# Fitting a minibinder to a thioesterase domain

The binder covers a helical surface lying between two exposed strand edges on its target, a thioesterase domain-containing protein from an Actinomycetes bacterium.

Target sequence: MTEYVVNTLGAMQGGAVATLGAQSASSAVQASTGSNELFECMDLVITYLSLGKVGPIRASAVVTQVSSDWGTARVEIRDSGSENRLMAIVAATAVRVQSSPSTDGSL

Starting binder, 78 residues: MKVSIKDDTLYYEADSMEELYDFMMEQAKKNPFHAVIVLVFLLNPGISLFIRRKTENGYRVRLEKDGKEYDFEIEIPN

Structure prediction before any mutation:
């Protein structure tokens, strides 16, 4: 009988890094608008380069473009405790969330 | 989690891996997008590339695992 060991810790780290990247990107785009407008990550591309080991784990998000309904950001995720080793690079698009679609009183 | 902005950069920081995992789970409870991320990684250990795109019916996922590409859609029922 062949048994394999599923390493769920590595899977958890990949998901955690993706979550951090997505939230950092949407937060950066939202902050760039200077308002309380909510933005949600719509597209996410992640390149994984190394595993984090020590921490703190830091995402650095830079907005690359902002338009009326969307923005883009690039995020670098690093292990500060391991000489800022680059863990992942993220490219993301965030779009403005339509939380109040009423148009009856506008104009 | 620590969030700050300096110049044109937003910093988002977890003090430890444990805090980062807790953040992931917290976000997954709040937002279907993040829940999809968690599900994809739990079902596909060893992902080396992850591309997610929102679609009319849910999310389109493209990933690479063990040198093979997978492309599928996860539907989000309303």
């Amino acid at each position: 009988m062949t048994e394999y060991v599923v390493n769920t810790l590595g899977a958890m780290q990949g998901g955690a890094v993706a979550t951090l990247g997505a939230q950092s990107a949407s937060s950066a785009v939202q902050a760039s608008t200077g308002s309380n407008e909510l933005f949600e990550c719509m597209d996410l591309v992640i390149t994984y380069l190394s595993l984090g080991k020590v921490g703190p784990i830091r995402a650095s998000a830079v907005v690359t473009q902002v338009s009326s309904d969307w923005g883009t950001a690039r995020v670098e995720i690093r292990d500060s405790g391991s000489e800022n080793r680059l863990m992942a690079i993220v490219a993301a698009t965030a779009v403005r969330v339509q939380s109040s679609p009423s148009t009856d009183g506008s104009l | 989690m620590k969030v700050s902005i300096k110049d044109d950069t937003l910093y988002y920081e977890a003090d430890s891996m444990e805090e980062l995992y807790d953040f992931m789970m917290e976000q997954a409870k709040k937002n279907p997008f993040h829940a999809v991320i968690v599900l994809v990684f739990l079902l596909n250990p060893g992902i080396s590339l992850f591309i997610r795109r929102k679609t009319e019916n849910g999310y389109r996922v493209r990933l690479e695992k063990d040198g093979k590409e997978y492309d599928f859609e996860i539907e989000i029922p309303n």

Binder strand 2 pairs with target I57 to A61, strand 3 pairs with target M42 to I46, and helices 1 and 2 rest on the target helix around G15, A16 and T19. Each candidate is made from the best design so far, the incumbent, and compared with it. All structures and binding outcomes here come from calculation, not experiment.

## The strand edges and nearby loops

Candidate 1. What follows from E13Q in binder strand 2 and R53E in strand 3?

Result: The candidate is a poorer predicted binder. Q13 keeps the glutamate's contacts with target P56 and R58, but E53 only grazes target D43, against which the arginine rests. Repulsion between two acidic side chains is a plausible cause, though neither mutation is tested alone.

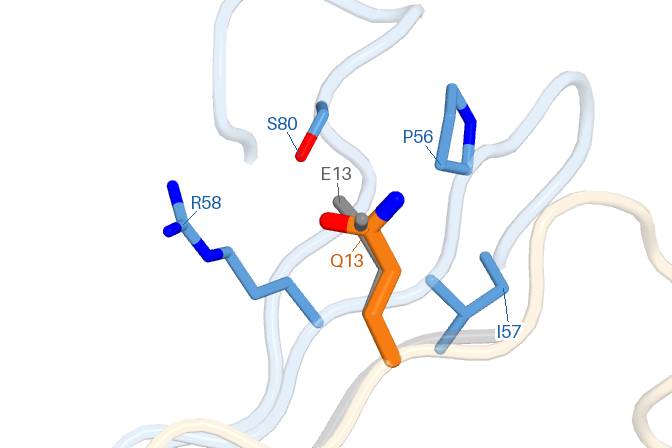
E13Q, with the old side chain gray, the new one orange, and target P56, I57 and R58 blue. Here and below, any dashes link polar atoms that lie close in one sampled model; a bond that most other predictions lack is treated as absent in the text.

Candidate 2. How do D15S in a loop, M17H in helix 1 and I37S in helix 2 fare?

Result: The calculation disfavors them. H17 hydrogen-bonds to target Q13 and the G52 backbone but gives up methionine's packing on target I57. S37 scarcely reaches target G15 and A18, which isoleucine covers. New hydrogen bonds, here and near strand 3, may not repay the lost nonpolar contact.

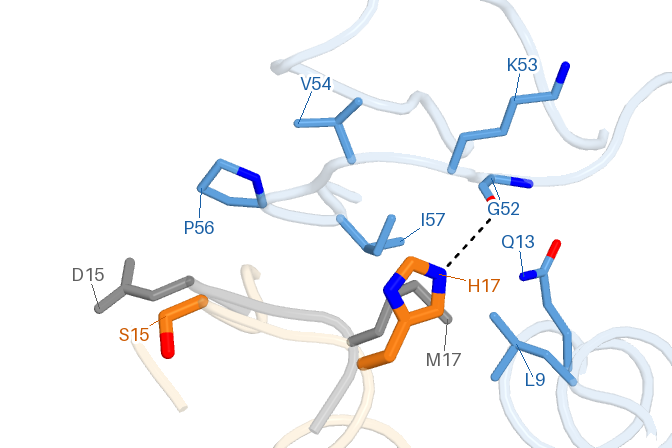
M17H and D15S near target Q13, G52, K53, P56 and I57.

Candidate 3. What happens with P45E in a loop and Y59D in strand 4?

Result: The modelled interface deteriorates sharply. P45 only brushes target N7 and A11, as Y59 does target E40, and neither replacement holds a contact. Such small losses do not explain the outcome; the binder's own fold may depend on these residues.

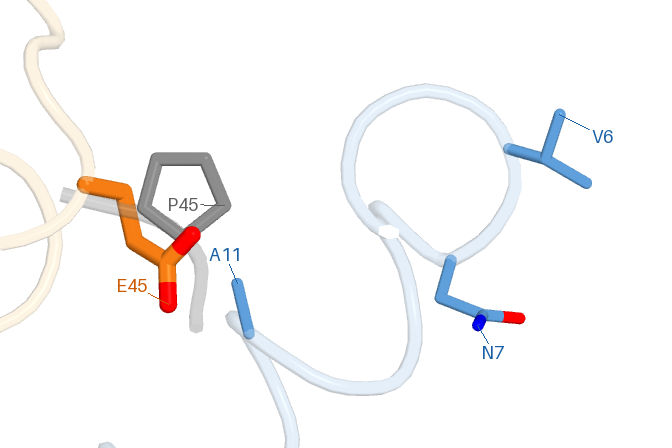
P45E beside target V6, N7 and A11.

Candidate 4. What is the effect of Y11H in strand 2 with I37L in helix 2?

Result: The candidate is about as likely to bind, by the model, and is not kept. H11 still lies against target R58 and adds hydrogen bonds to it and to target S60. L37 retains target A18 but loses G15. The gains and losses may offset each other.

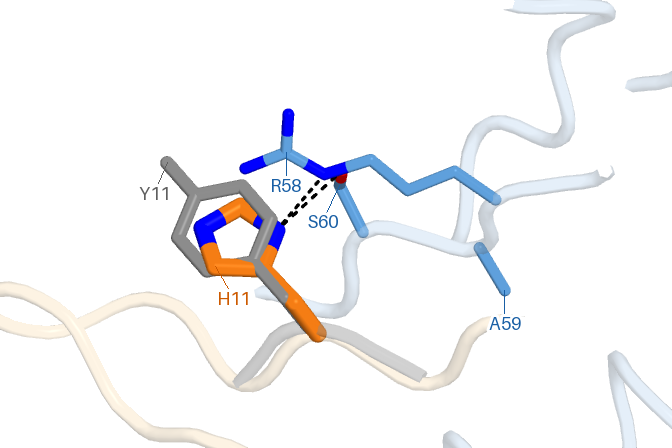
Y11H with target R58, A59 and S60.

## The central helix and its flanks

Candidate 5. How does the model respond to Y21H in helix 1 and H34L in helix 2?

Result: It makes binding less likely. Y21 touches target M12, Q13 and A16, whereas H21 keeps only the first. Binder position 34 moves from target T19 to Q23, and binder I37 loses target G15. Thinner coverage of the middle of the target helix could be responsible.

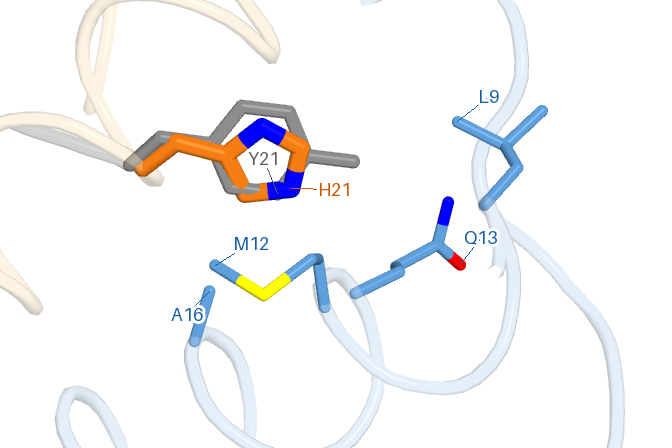
Y21H facing target M12, Q13 and A16.

Candidate 6. What do L42M in helix 2 and R52S in strand 3 do?

Result: Predicted binding stays about level. Binder position 42 has no lasting target contact in either form. R52 hydrogen-bonds to the backbone of target C41, M42 and L44, while serine merely skims target M42 and D43. The arginine seems less important than its contacts suggest.

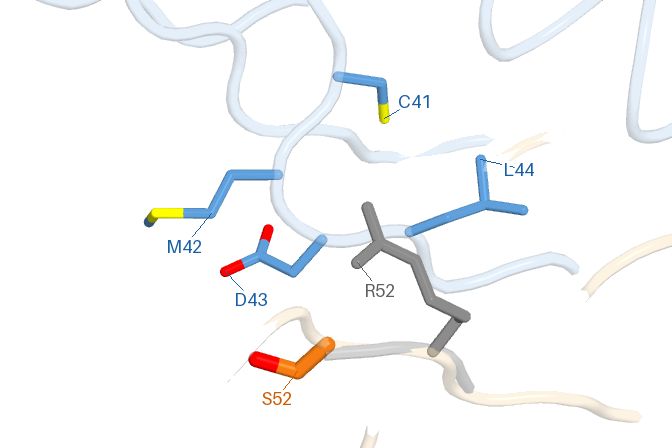
R52S alongside target C41, M42, D43 and L44.

Candidate 7. Where do Y12N in strand 2 and L20I in helix 1 leave the design?

Result: The calculation has no clear preference, so the starting design remains the incumbent. N12 trades tyrosine's packing on target Q23 and S24 for a hydrogen bond to that serine, keeping its contact with target L20 and its backbone bond to target A59. Binder I20 covers target A16, L20 and I57 as leucine does, as might be expected of a similar hydrophobic side chain.

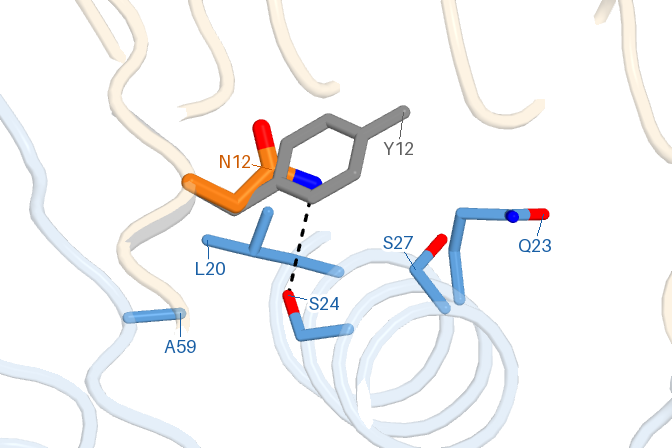
Y12N among target L20, Q23, S24 and A59.

Candidate 8. What comes of S16N in a loop, L43F in helix 2 and E75I in strand 5?

Result: The modelled interface improves, and all three mutations enter the incumbent. None of these positions touches the target steadily, before or after. Elsewhere, binder L20 gains target V17, while binder Y21 loses target Q13 and A16. The contacts do not explain the gain, which may arise indirectly through the binder's fold.

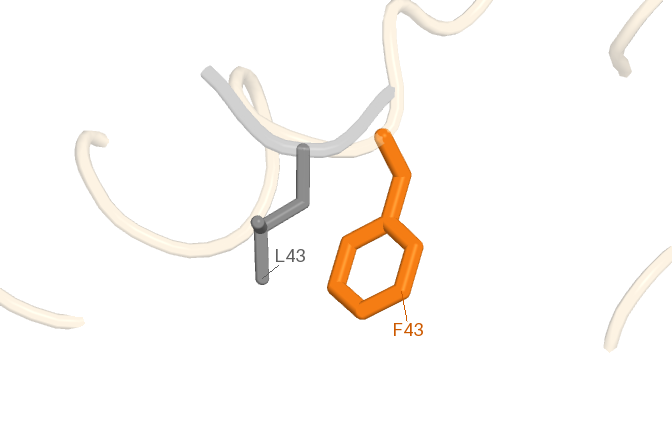
L43F, with no target residue near enough to be drawn.

Candidate 9. How does M24K in helix 1 fare with the loop mutations D8I and G46P?

Result: This is a far poorer predicted binder. K24 lies on target G15, A16 and T19 just as methionine does, and both loop positions remain at the fringe of the interface. That target patch offers lysine no countercharge, so burying it is probably costly. Proline in place of a flexible glycine could also strain the loop.

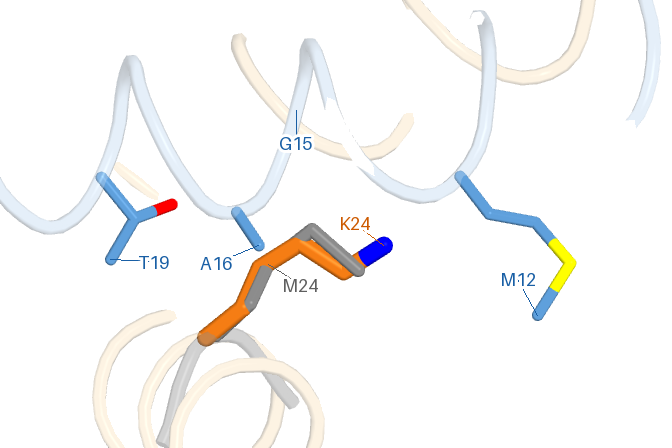
M24K over target M12, G15, A16 and T19.

## Along the paired strands

Candidate 10. What happens when T9R and Y12I in strand 2 accompany R53E in strand 3?

Result: The calculation strongly disfavors the combination. R9 stays on target V62 and hydrogen-bonds to target S60, and I12 preserves the tyrosine's contacts. In the incumbent, R53 now pairs with the backbone of target M42 and forms a salt bridge with target E40; E53 keeps only the backbone bond. Charge reversal is again a suspect, although binder L20 also loses target V17 and I57.

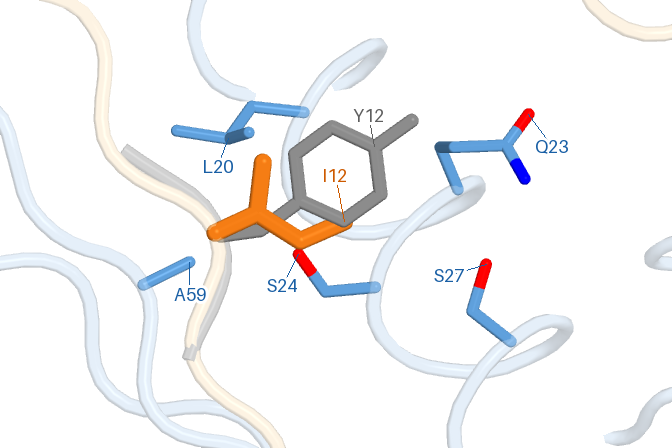
Y12I near target L20, Q23, S24 and A59.

Candidate 11. What about T9I in strand 2, with N44E and E56K in loops?

Result: The candidate is less likely to bind, by the model. I9 keeps threonine's contacts with target S60 and V62, and binder position 56 stays out of steady contact. N44 rests on target A11, but E44 leaves it and only brushes target Y48. A charged group may suit this nonpolar spot poorly.

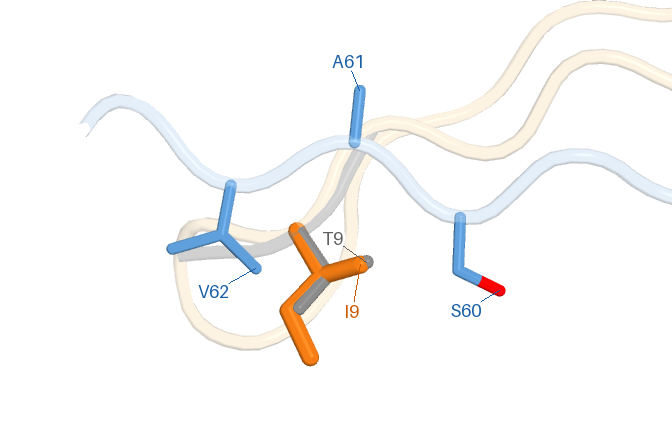
T9I beside target S60, A61 and V62.

Candidate 12. How do D15E in a loop and L49F in strand 3 compare with the incumbent?

Result: The modelled interface deteriorates. Either acid at binder position 15 makes only glancing contact with target G55 and P56. F49 retains the backbone bond to target I46 but loses leucine's packing against it, and binder F33 loses target L44. The rigid ring may fit this space less well than leucine.

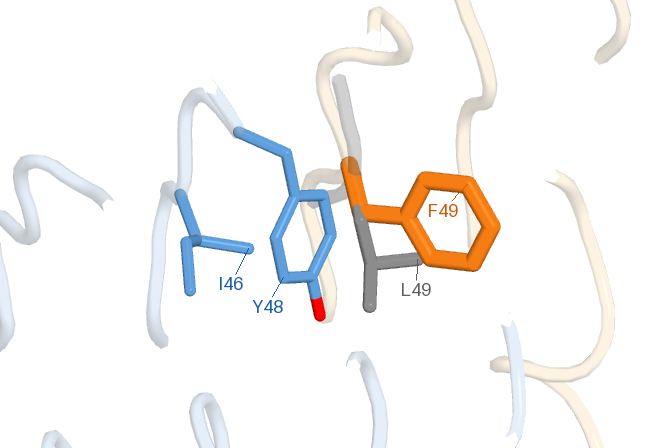
L49F with target I46 and Y48.

## The length of the target helix and the adjoining strand

Candidate 13. What follows from L10G in strand 2, F23I in helix 1 and I37Y in helix 2?

Result: Binding is far less likely, by the model, which cannot place the binder reliably, so the new contacts are unknown. In the incumbent, L10 covers target S27 and A28, F23 covers target T19 and Q23, and I37 covers target G15 and A18. Glycine may loosen the strand and tyrosine may crowd the helix, but the three effects cannot be separated.

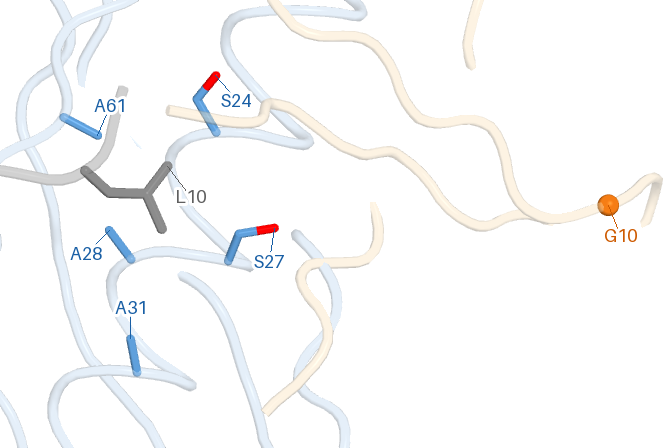
L10G laid onto the earlier design's pose, near target S27, A28 and A61.

Candidate 14. What do Y21I in helix 1 and F41A in helix 2 do together?

Result: They give a better predicted binder, which becomes the incumbent. I21 keeps the tyrosine's contact with target M12. F41 presses on target A11, whereas A41 only grazes target A11 and G15. Binder M24 now reaches target M12, though binder H34 loses target Q23. Removing bulky rings may let the helices settle more comfortably, but neither mutation can be credited alone.

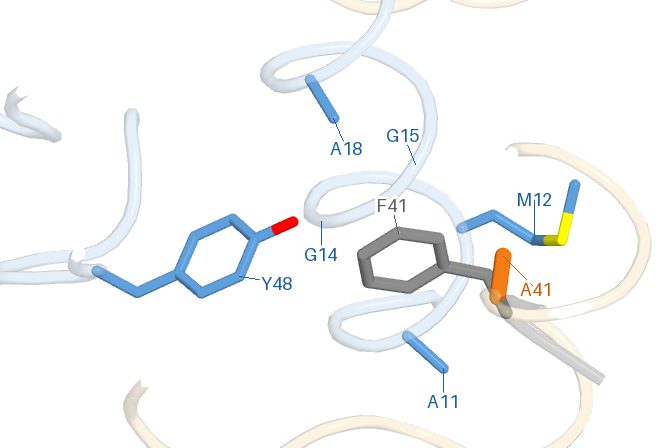
F41A facing target A11, M12, G15 and Y48.

Candidate 15. How do T9I and Y12I in strand 2 fare with T55S in a loop?

Result: The modelled interface is about as good as before, and the incumbent stays. I9 still meets target S60 and V62, and I12 still meets target L20, Q23 and S24. Binder position 55 has no stable contact either way. Isoleucine suits strands, which may explain the tolerance.

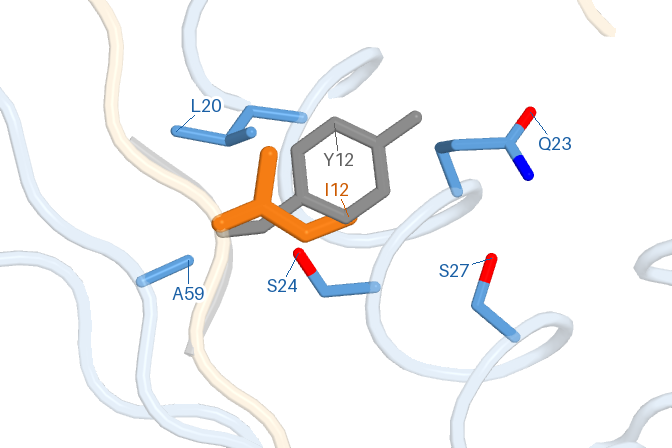
Y12I against target L20, Q23 and S24.

Candidate 16. What is the effect of L10R in strand 2 with E18Y and Q27H in helix 1?

Result: The candidate is disfavored by the calculation. R10 keeps its backbone bond to target A61 but shifts from target S27 and A28 to A28 and A31. Y18 finds a new contact with target L9, and binder position 27 moves from target T19 to Q23. Meanwhile binder Y12 leaves target L20 and Q23 for S27, and binder M24 loses target M12. The disturbed hydrophobic packing may outweigh the additions.

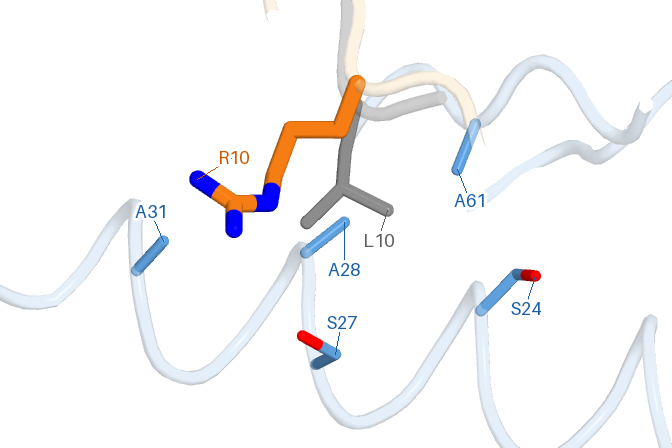
L10R near target S27, A28, A31 and A61.

Candidate 17. What do T9I and Y12I in strand 2 do by themselves?

Result: The calculation rates them about equal to the incumbent, which is retained. Both isoleucines preserve the earlier packing, and I12 keeps the backbone bond to target A59. This suggests that Y12I in candidate 10 and T9I in candidate 11 are not the main causes of those setbacks, although the incumbent there is different.

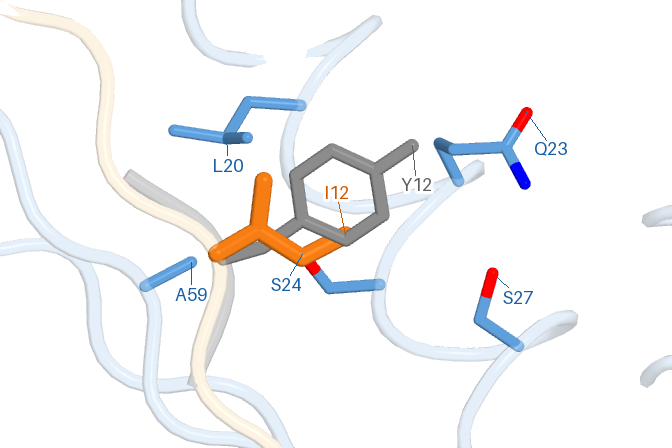
Y12I with target L20, Q23, S24, S27 and A59.

## The interface as a whole

The best design is candidate 14, a better predicted binder than the start, with a confidently modelled interface. It carries S16N, Y21I, F41A, L43F and E75I.

Final sequence: MKVSIKDDTLYYEADNMEELIDFMMEQAKKNPFHAVIVLVALFNPGISLFIRRKTENGYRVRLEKDGKEYDFEIIIPN

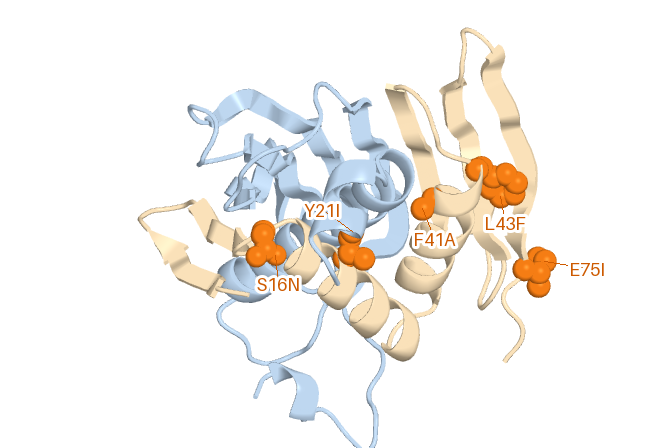
The final complex, with the target pale blue, the binder pale orange and the side chains that differ from the start as orange spheres.

The predictions favor a binder that pairs with both target strand edges and covers the helix between them. Binder L10, Y12 and A14 make backbone bonds to target A61, A59 and I57. Binder I47, L49, I51 and R53 do the same with target Y48, I46, L44 and M42, a pairing shifted by one residue from the start.

Over the target helix, the favored side chains are mostly hydrophobic and moderate in size: binder L10, M17, L20, I21, M24 and I37, with a small alanine at 41 and the rings of F23 and F33 on the flanks. On strand 3, the predictions favor leucine at 49 and arginine at 53, near the target's acidic E40 and D43. Binder positions 9, 11, 12 and 52 appear more permissive.

What to avoid is inferred from mutations made in groups. The calculation disfavors designs with an acid at binder position 53, a charge at 10, 24 or 44, polar replacements at 17 and 37, or an aromatic ring at 37 or 49. It also favors keeping binder P45, G46 and Y59, even though they hardly meet the target.